# Side-chain swaps in a nanobody against a TetR-family regulator

Our target was a probable TetR-family transcriptional regulator from Flavobacterium: MKTKVSSRQQEIIEISGKILLEKGIKGLTTKALAAEMNFSESAIYRHFPSKEAILELLLNELYFSMSERLHALVNQDLHAKTNLELLFDSQFTFFSKNPHFVIAILSEGLIDESPSIQTIMLQLIQMKTGIIRQIIERGKAKNEINITIETDALIHIVISTFRMQMFKWKLAHFEFNNVEEGNKIMKTVLQLIEIKK

Our starting nanobody, numbered sequentially along its chain, was: QWQLVESGGGLVQAGGSLRLSCTASGFTFSIPQMGWYRQTAGNEREWVAFITSSGLAFYADSVKGRFTISRDNAKNTVYLQMNSLKPEDTAVYYCAAVSIDRSSPFSVYTYWGQGTPVTVSS

Predicted structure:
Amino acid sequence: MKTKVSSRQQEIIEISGKILLEKGIKGLTTKALAAEMNFSESAIYRHFPSKEAILELLLNELYFSMSERLHALVNQDLHAKTNLELLFDSQFTFFSKNPHFVIAILSEGLIDESPSIQTIMLQLIQMKTGIIRQIIERGKAKNEINITIETDALIHIVISTFRMQMFKWKLAHFEFNNVEEGNKIMKTVLQLIEIKK
Amino acid sequence: QWQLVESGGGLVQAGGSLRLSCTASGFTFSIPQMGWYRQTAGNEREWVAFITSSGLAFYADSVKGRFTISRDNAKNTVYLQMNSLKPEDTAVYYCAAVSIDRSSPFSVYTYWGQGTPVTVSS
């Protein structure tokens, strides 16, 4: 990734992920972070005075890594359905290696109370929507995707499918193969919107 | 009406330093992120750095270690300290403020300054 966090920030991201997996969003605190890193609370508090600051770091790292990865996957030489399949396979693969981000993005309580977290979450959504829109509009122009289906509706369908799959996976404590199961349902959805030749 | 006013641009020799500032006024809400982009002629705007309301700073790889972003919440001002400047840093630098779009609850909006030119001569 061309835009990266410092070595210390990367360590905090990794330790915060461990805390999220073990104790959920309620367990993510500056006190818990300090304990896991063997630092004083004051040493951590100076940079991360709240759960909000820790989530800002996690979600901004997610944004930069996802943006770089997904933009690199856009390929005008591929059928639009295939390009979307590769994009979502990349997403399922990434989150399977990093399930703590699923906990972070599904944490509704803090989102409702923090304009900063809401802003980052909307930035993530807009970035993904923009990339998916580019692929869908190219597919329509190439007669690969049904032009009678409104683009924003297609985007809503594929993103909602992905989000529901991630939610089910989290409820199952990340215990099933989400790459396999997620790709299965997404392939079905993409077949429904494809123009068959 | 909101404004973002940049200052501090100019001409400097390679290896030199400049400090850009951007003051936000007329916003009726907090601004969770402020940052800097830059643009050369014929190219897309390139992200440089941003800083969150809690003070977390993020940098593009091309400027990491040379540039430092900071924020003074009392003055509603963001600064970009640019050290060890190189000719490739020559660009128009734009202040950006990002917040939730109050007219659309499902989007963010980027508020742009008018830009301040920076030229680094060899």

All the structures and binding effects that follow came from computation, not from measurement.

1. We began in CDR2 with phenylalanine 50 to leucine, predicted to bind worse than the starting design, our baseline. The ring had rested against Asn60 and Phe64 on a target helix. The mutant could not be placed reliably, but a smaller, nonaromatic side chain plausibly covered that patch less well. We kept Phe50.

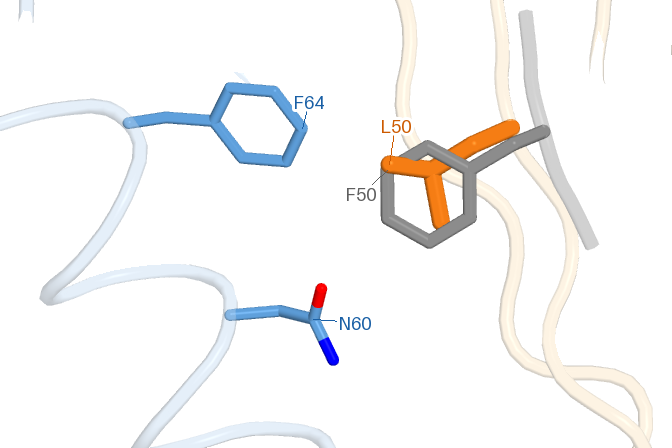
Phenylalanine 50 to leucine, with the old side chain in gray, the new one in orange, and target residues Asn60 and Phe64 in blue. In every panel, a dashed line is a polar contact in that particular model; some don't hold up in repeat predictions, and the text doesn't count them.

2. Once phenylalanine 58 to glutamine and phenylalanine 106 to valine were in the sequence, predicted affinity was far lower. In CDR2, Phe58 had packed against the target's Val5, Leu57, Asn60 and Phe64, while Phe106 in CDR3 only grazed target Leu122. No dependable pose emerged. A polar amide on a largely hydrophobic patch seemed the likelier cause, though the swaps were not separated. Both were dropped.

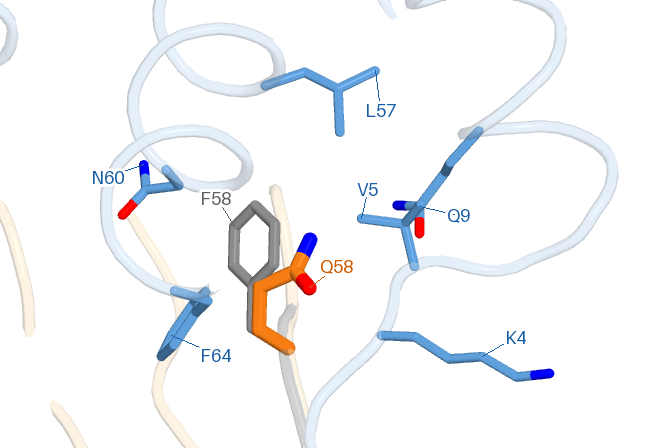
Phenylalanine 58 to glutamine, overlaid on the baseline pose near target Val5, Leu57, Asn60 and Phe64.

3. Relative to the baseline, threonine 52 to tyrosine, serine 107 to threonine and valine 108 to isoleucine left the modelled interaction about as strong. In CDR2, Tyr52 traded a hydrogen bond to target Glu56 for one to Asn60 and reached Ile120. In CDR3, Ile108 packed much as valine had, but its backbone hydrogen bond to target Gln126 gave way to packing, and Thr107 stayed peripheral. The binder's Phe50, Leu56 and Phe58 also lost some contacts, so gains and losses may have cancelled. The baseline stood.

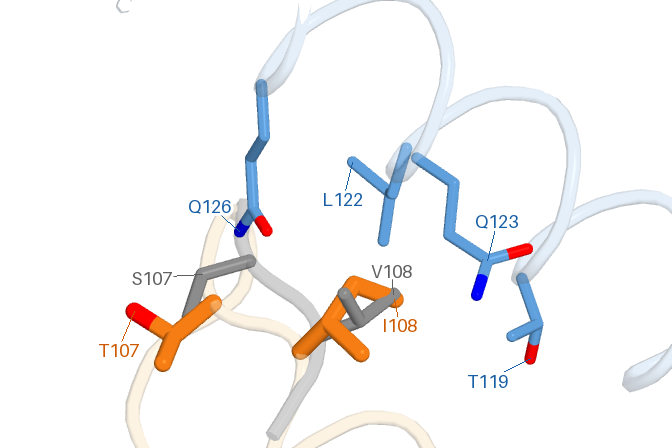
Valine 108 to isoleucine and serine 107 to threonine, beside target Thr119, Leu122, Gln123 and Gln126.

4. The prediction for proline 32 to tyrosine placed it far below the baseline. This CDR1 proline had nestled against the target's helical Pro115, Ser116 and Thr119. The mutant's position was uncertain, but tyrosine may have been too bulky for that close approach, or the loop may have needed proline's rigidity. Pro32 stayed.

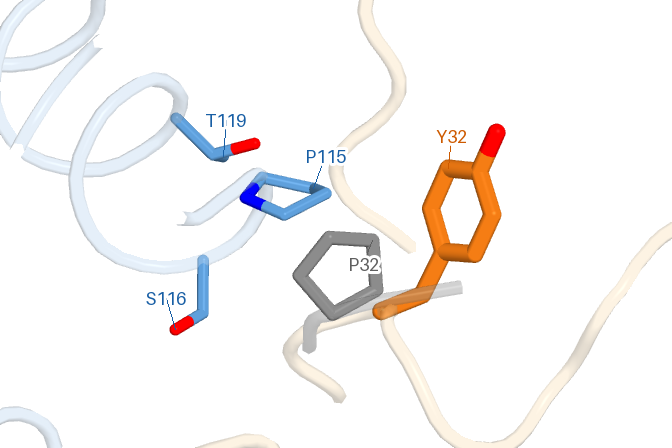
Proline 32 to tyrosine, with target Pro115, Ser116 and Thr119.

5. Versus the baseline, alanine 57 to tyrosine with proline 105 to leucine was expected to bind far worse. Ala57 in CDR2 had merely brushed target Gln9, as Pro105 in CDR3 had brushed target Leu122. Such faint contacts did not explain the loss, and there was no trustworthy new pose to consult. Neither swap was kept.

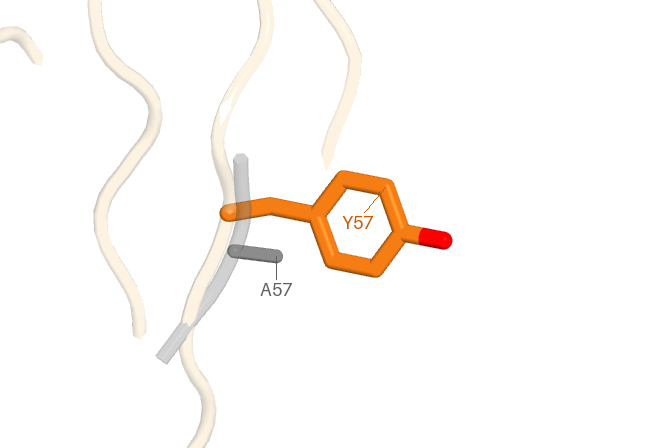
Alanine 57 to tyrosine, with no target residue near enough to draw.

6. With glutamine 33 to tyrosine, valine 98 to serine and phenylalanine 106 to isoleucine in place, computed affinity was far lower. Gln33 in CDR1 had hydrogen-bonded to target Gln123, whereas the two CDR3 residues hardly met the target. Losing that amide pairing may have mattered, but with three swaps and an unsettled pose we could not assign blame. All were discarded.

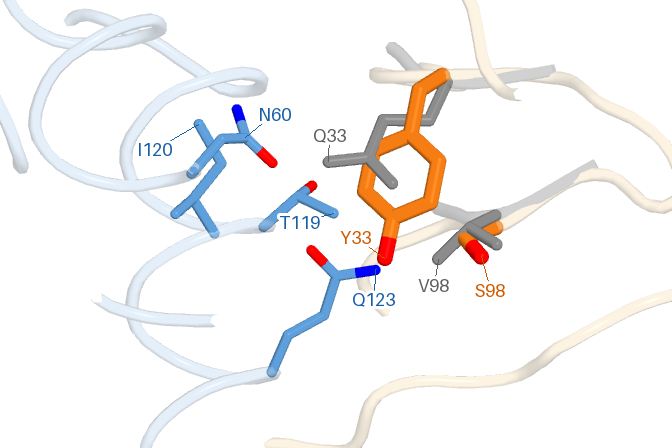
Glutamine 33 to tyrosine and valine 98 to serine, overlaid on the baseline pose near target Asn60, Thr119, Ile120 and Gln123.

7. Relative to the baseline, valine 108 to alanine made the predicted interaction stronger. Valine had pressed against the target's Thr119, Leu122 and Gln123. Alanine gave up that packing but kept the backbone hydrogen bond to target Gln126. Why might less contact help? Perhaps a methyl group let the CDR3 backbone settle against the helix more comfortably than a branched side chain did. This mutant became the baseline.

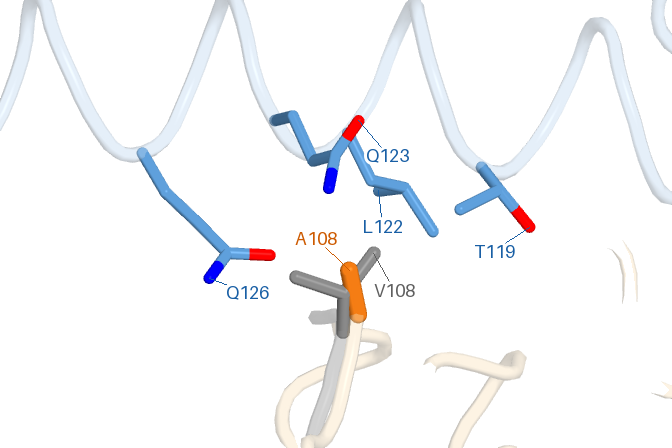
Valine 108 to alanine, facing target Thr119, Leu122, Gln123 and Gln126.

8. Modelling put glutamine 33 to asparagine far below the baseline. Asparagine offered the same amide that had bonded to target Gln123, on an arm one carbon shorter. The mutant found no convincing placement, so insufficient reach was only an inference. Together with the earlier tyrosine, it suggested that this position needed both the length and the chemistry of glutamine, which we retained.

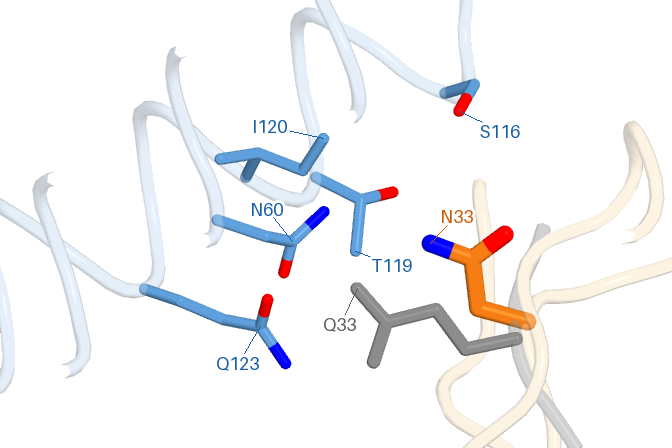
Glutamine 33 to asparagine, superimposed on the baseline pose near target Asn60, Thr119 and Gln123.

9. Against the baseline, alanine 108 to phenylalanine was predicted to bind far worse. Alanine had held target Gln126 through its backbone, and with the ring present the complex was poorly defined. A large side chain probably crowded the helix and pushed that backbone away. Ala108 remained.

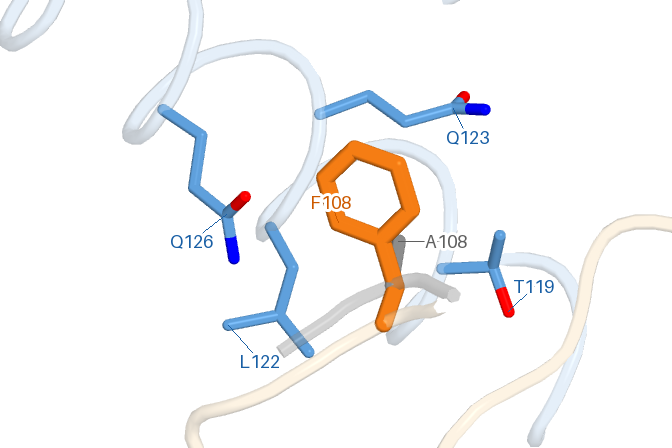
Alanine 108 to phenylalanine, beside target Thr119, Leu122, Gln123 and Gln126.

10. Once threonine 52 to tyrosine and serine 99 to glycine were introduced, expected affinity was higher. Tyr52 again exchanged the hydrogen bond to target Glu56 for one to Asn60, and its ring lay against both residues and Ile120. Gly99 in CDR3, like serine, only skimmed target Thr119, but the binder's Ile100 now packed there. Framework Trp47 lost target Lys4 and Phe64 and gained Met1 and Thr3. The ring's reach, a more flexible loop, or both could have helped. We carried the pair forward.

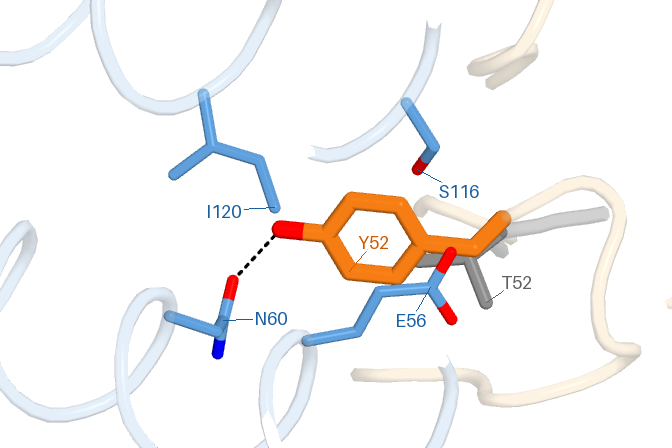
Threonine 52 to tyrosine, among target Glu56, Asn60, Ser116 and Ile120.

11. Compared with this baseline, serine 107 to threonine made the computed interaction neither clearly stronger nor weaker. With an extra methyl group, a glancing touch on target Gln126 became real packing. Other contacts appeared too, including a salt bridge from framework Asp61 to target Lys4, yet they brought no evident benefit. The baseline kept serine.

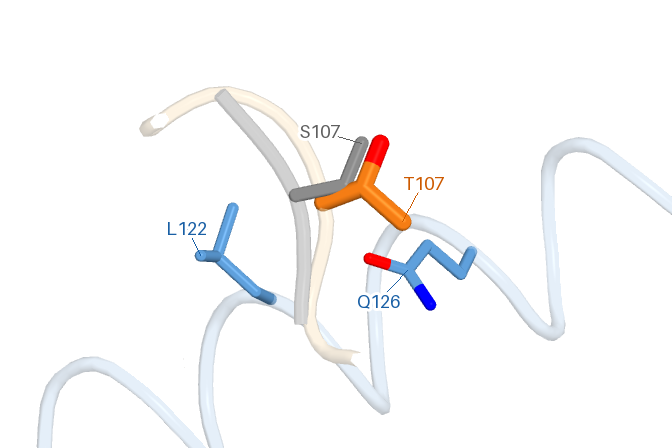
Serine 107 to threonine, next to target Leu122 and Gln126.

12. The calculation for tyrosine 52 to histidine, phenylalanine 58 to threonine and alanine 108 to tryptophan placed the mutant far below the baseline. No reliable arrangement emerged. Histidine shortened the side chain that had bonded to target Asn60, threonine removed a ring from target Thr3, Leu57 and Asn60, and tryptophan added bulk beside the backbone bond to target Gln126. Any of these could have hurt, and none was kept.

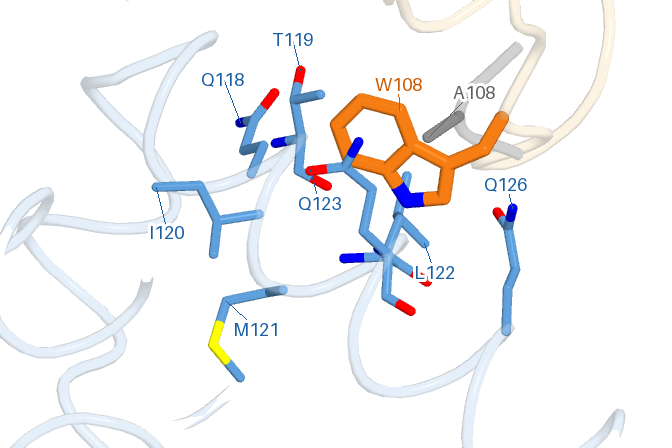
Alanine 108 to tryptophan, overlaid on the baseline pose near target Thr119, Leu122, Gln123 and Gln126.

13. Versus the baseline, a mutant with tyrosine 52 to lysine, serine 54 to asparagine and isoleucine 100 to valine was modelled as binding far worse. Lysine put a flexible, charged chain where a ring had met target Ile120. Asparagine replaced the small CDR2 residue bonded to target Glu56, and valine trimmed a side chain lying on the target's Gln118, Thr119 and Leu122. Without a credible pose or separate swaps, the cause stayed open. We set this mutant aside.

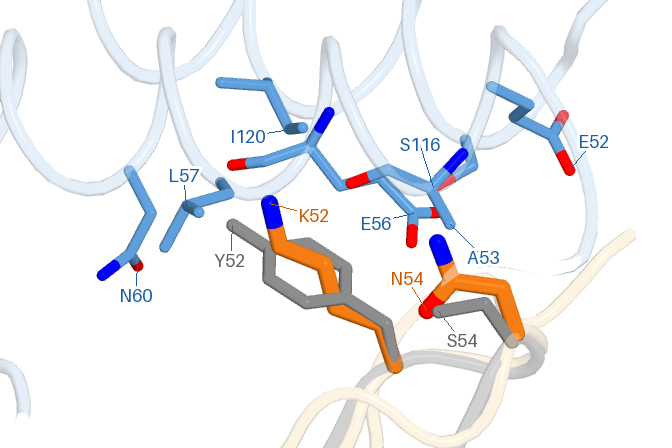
Tyrosine 52 to lysine and serine 54 to asparagine, superimposed on the baseline pose near target Ala53, Glu56, Asn60 and Ile120.

14. With tyrosine 52 to tryptophan, glycine 99 to alanine and serine 107 to threonine in the sequence, predicted affinity was higher. Trp52 left target Glu56, kept the hydrogen bond to Asn60, and spread over Asn60, Ser116, Thr119 and Ile120. The binder's Trp47 and Phe58 regained target Phe64. Ala99 made no lasting contact and Thr107 remained at the edge. The broad indole, bridging two helical stretches, seemed a likely contributor, although it was never tested alone. All three swaps entered the baseline.

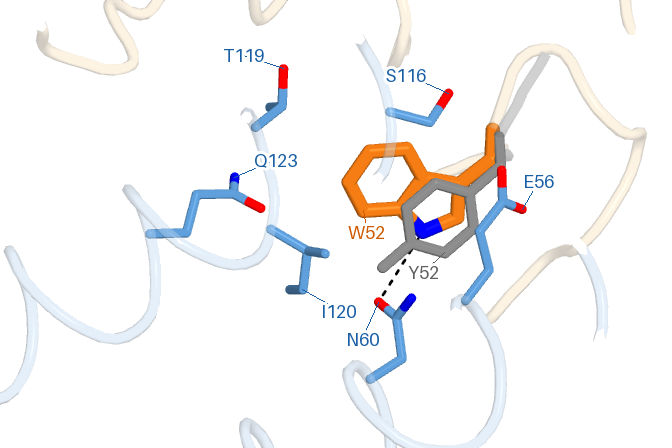
Tyrosine 52 to tryptophan, among target Glu56, Asn60, Ser116, Thr119 and Ile120.

15. Relative to that baseline, leucine 56 to tyrosine and phenylalanine 106 to serine made the modelled interaction far weaker. In CDR2, Tyr56 still touched target Leu57 but exchanged Glu56 for Phe48. Ser106 only grazed target Leu122, as phenylalanine had, along with Gln126. These modest shifts did not account for so large a drop. We kept Leu56 and Phe106.

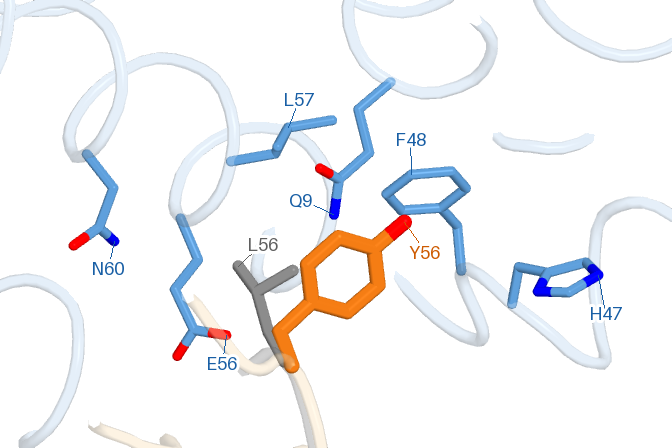
Leucine 56 to tyrosine, near target Phe48, Glu56, Leu57 and Asn60.

16. Computation ranked serine 54 to tyrosine with valine 98 to tyrosine far below the baseline. Ser54 had hydrogen-bonded to target Glu56, and Val98 had sat at the fringe of target Thr119 and Gln123. The mutant could not be positioned with confidence. Either site may have lacked room for a ring, and both swaps were dropped.

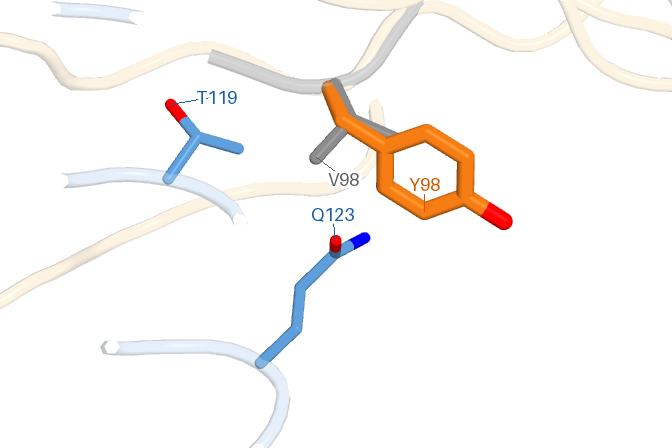
Valine 98 to tyrosine, overlaid on the baseline pose beside target Thr119 and Gln123.

17. Against the baseline, glutamine 33 to valine, phenylalanine 50 to isoleucine and alanine 108 to valine were together predicted to bind far worse. Gln33 had by now only lightly touched target Gln123, Phe50 had leaned on target Phe64, and Ala108 had bonded to target Gln126. The new pose was uncertain. Earlier single swaps had favored glutamine, phenylalanine and alanine at these positions, so each change may have contributed. The baseline held.

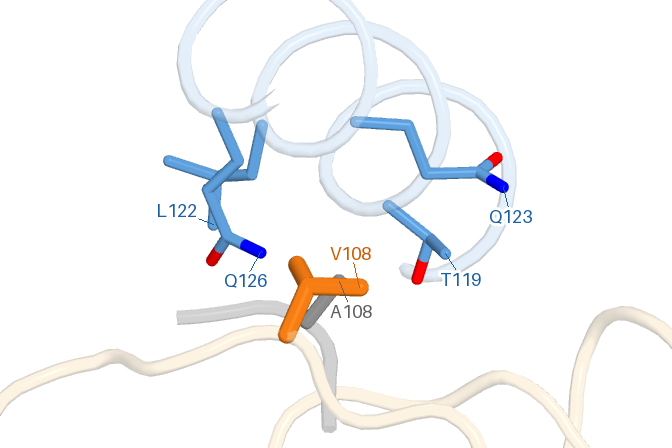
Alanine 108 to valine, facing target Thr119, Leu122, Gln123 and Gln126.

The best design overall was mutant 14, predicted to bind far better than the start. It carried threonine 52 to tryptophan, serine 99 to alanine, serine 107 to threonine and valine 108 to alanine.

Its sequence was: QWQLVESGGGLVQAGGSLRLSCTASGFTFSIPQMGWYRQTAGNEREWVAFIWSSGLAFYADSVKGRFTISRDNAKNTVYLQMNSLKPEDTAVYYCAAVAIDRSSPFTAYTYWGQGTPVTVSS

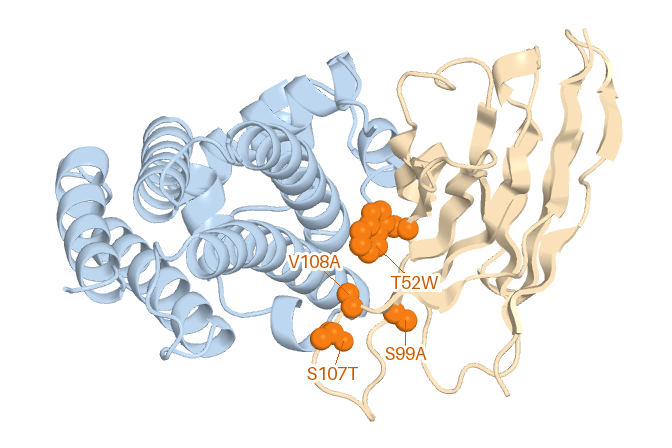
The final complex, with the target in pale blue, the binder in pale orange, and side chains that differ from the start as orange spheres.

So what did this target want from a binder? The predictions favored an aromatic cluster, with the binder's Trp47, Phe50 and Phe58 gathered around target Phe64. At binder position 52 they favored a large ring able to hydrogen-bond to target Asn60 and reach Ile120, though such rings brought gains only alongside other swaps. Nearby, the best design kept a small, polar Ser54 for target Glu56 and an aliphatic Leu56 against target Leu57.

Along the target helix from Pro115 to Gln126, the predictions favored a close fit from the binder: compact Pro32, full-length Gln33, hydrophobic Ile100, and a small Ala108 bonding through its backbone. They argued against bulk at positions 32 and 108, against shortening Gln33, and against removing the ring at 50 or, less certainly, 58. They also counselled care at the margins, since every combination that replaced the binder's Ala57, Val98, Pro105 or Phe106 was predicted to bind far worse, however lightly those residues touched the target.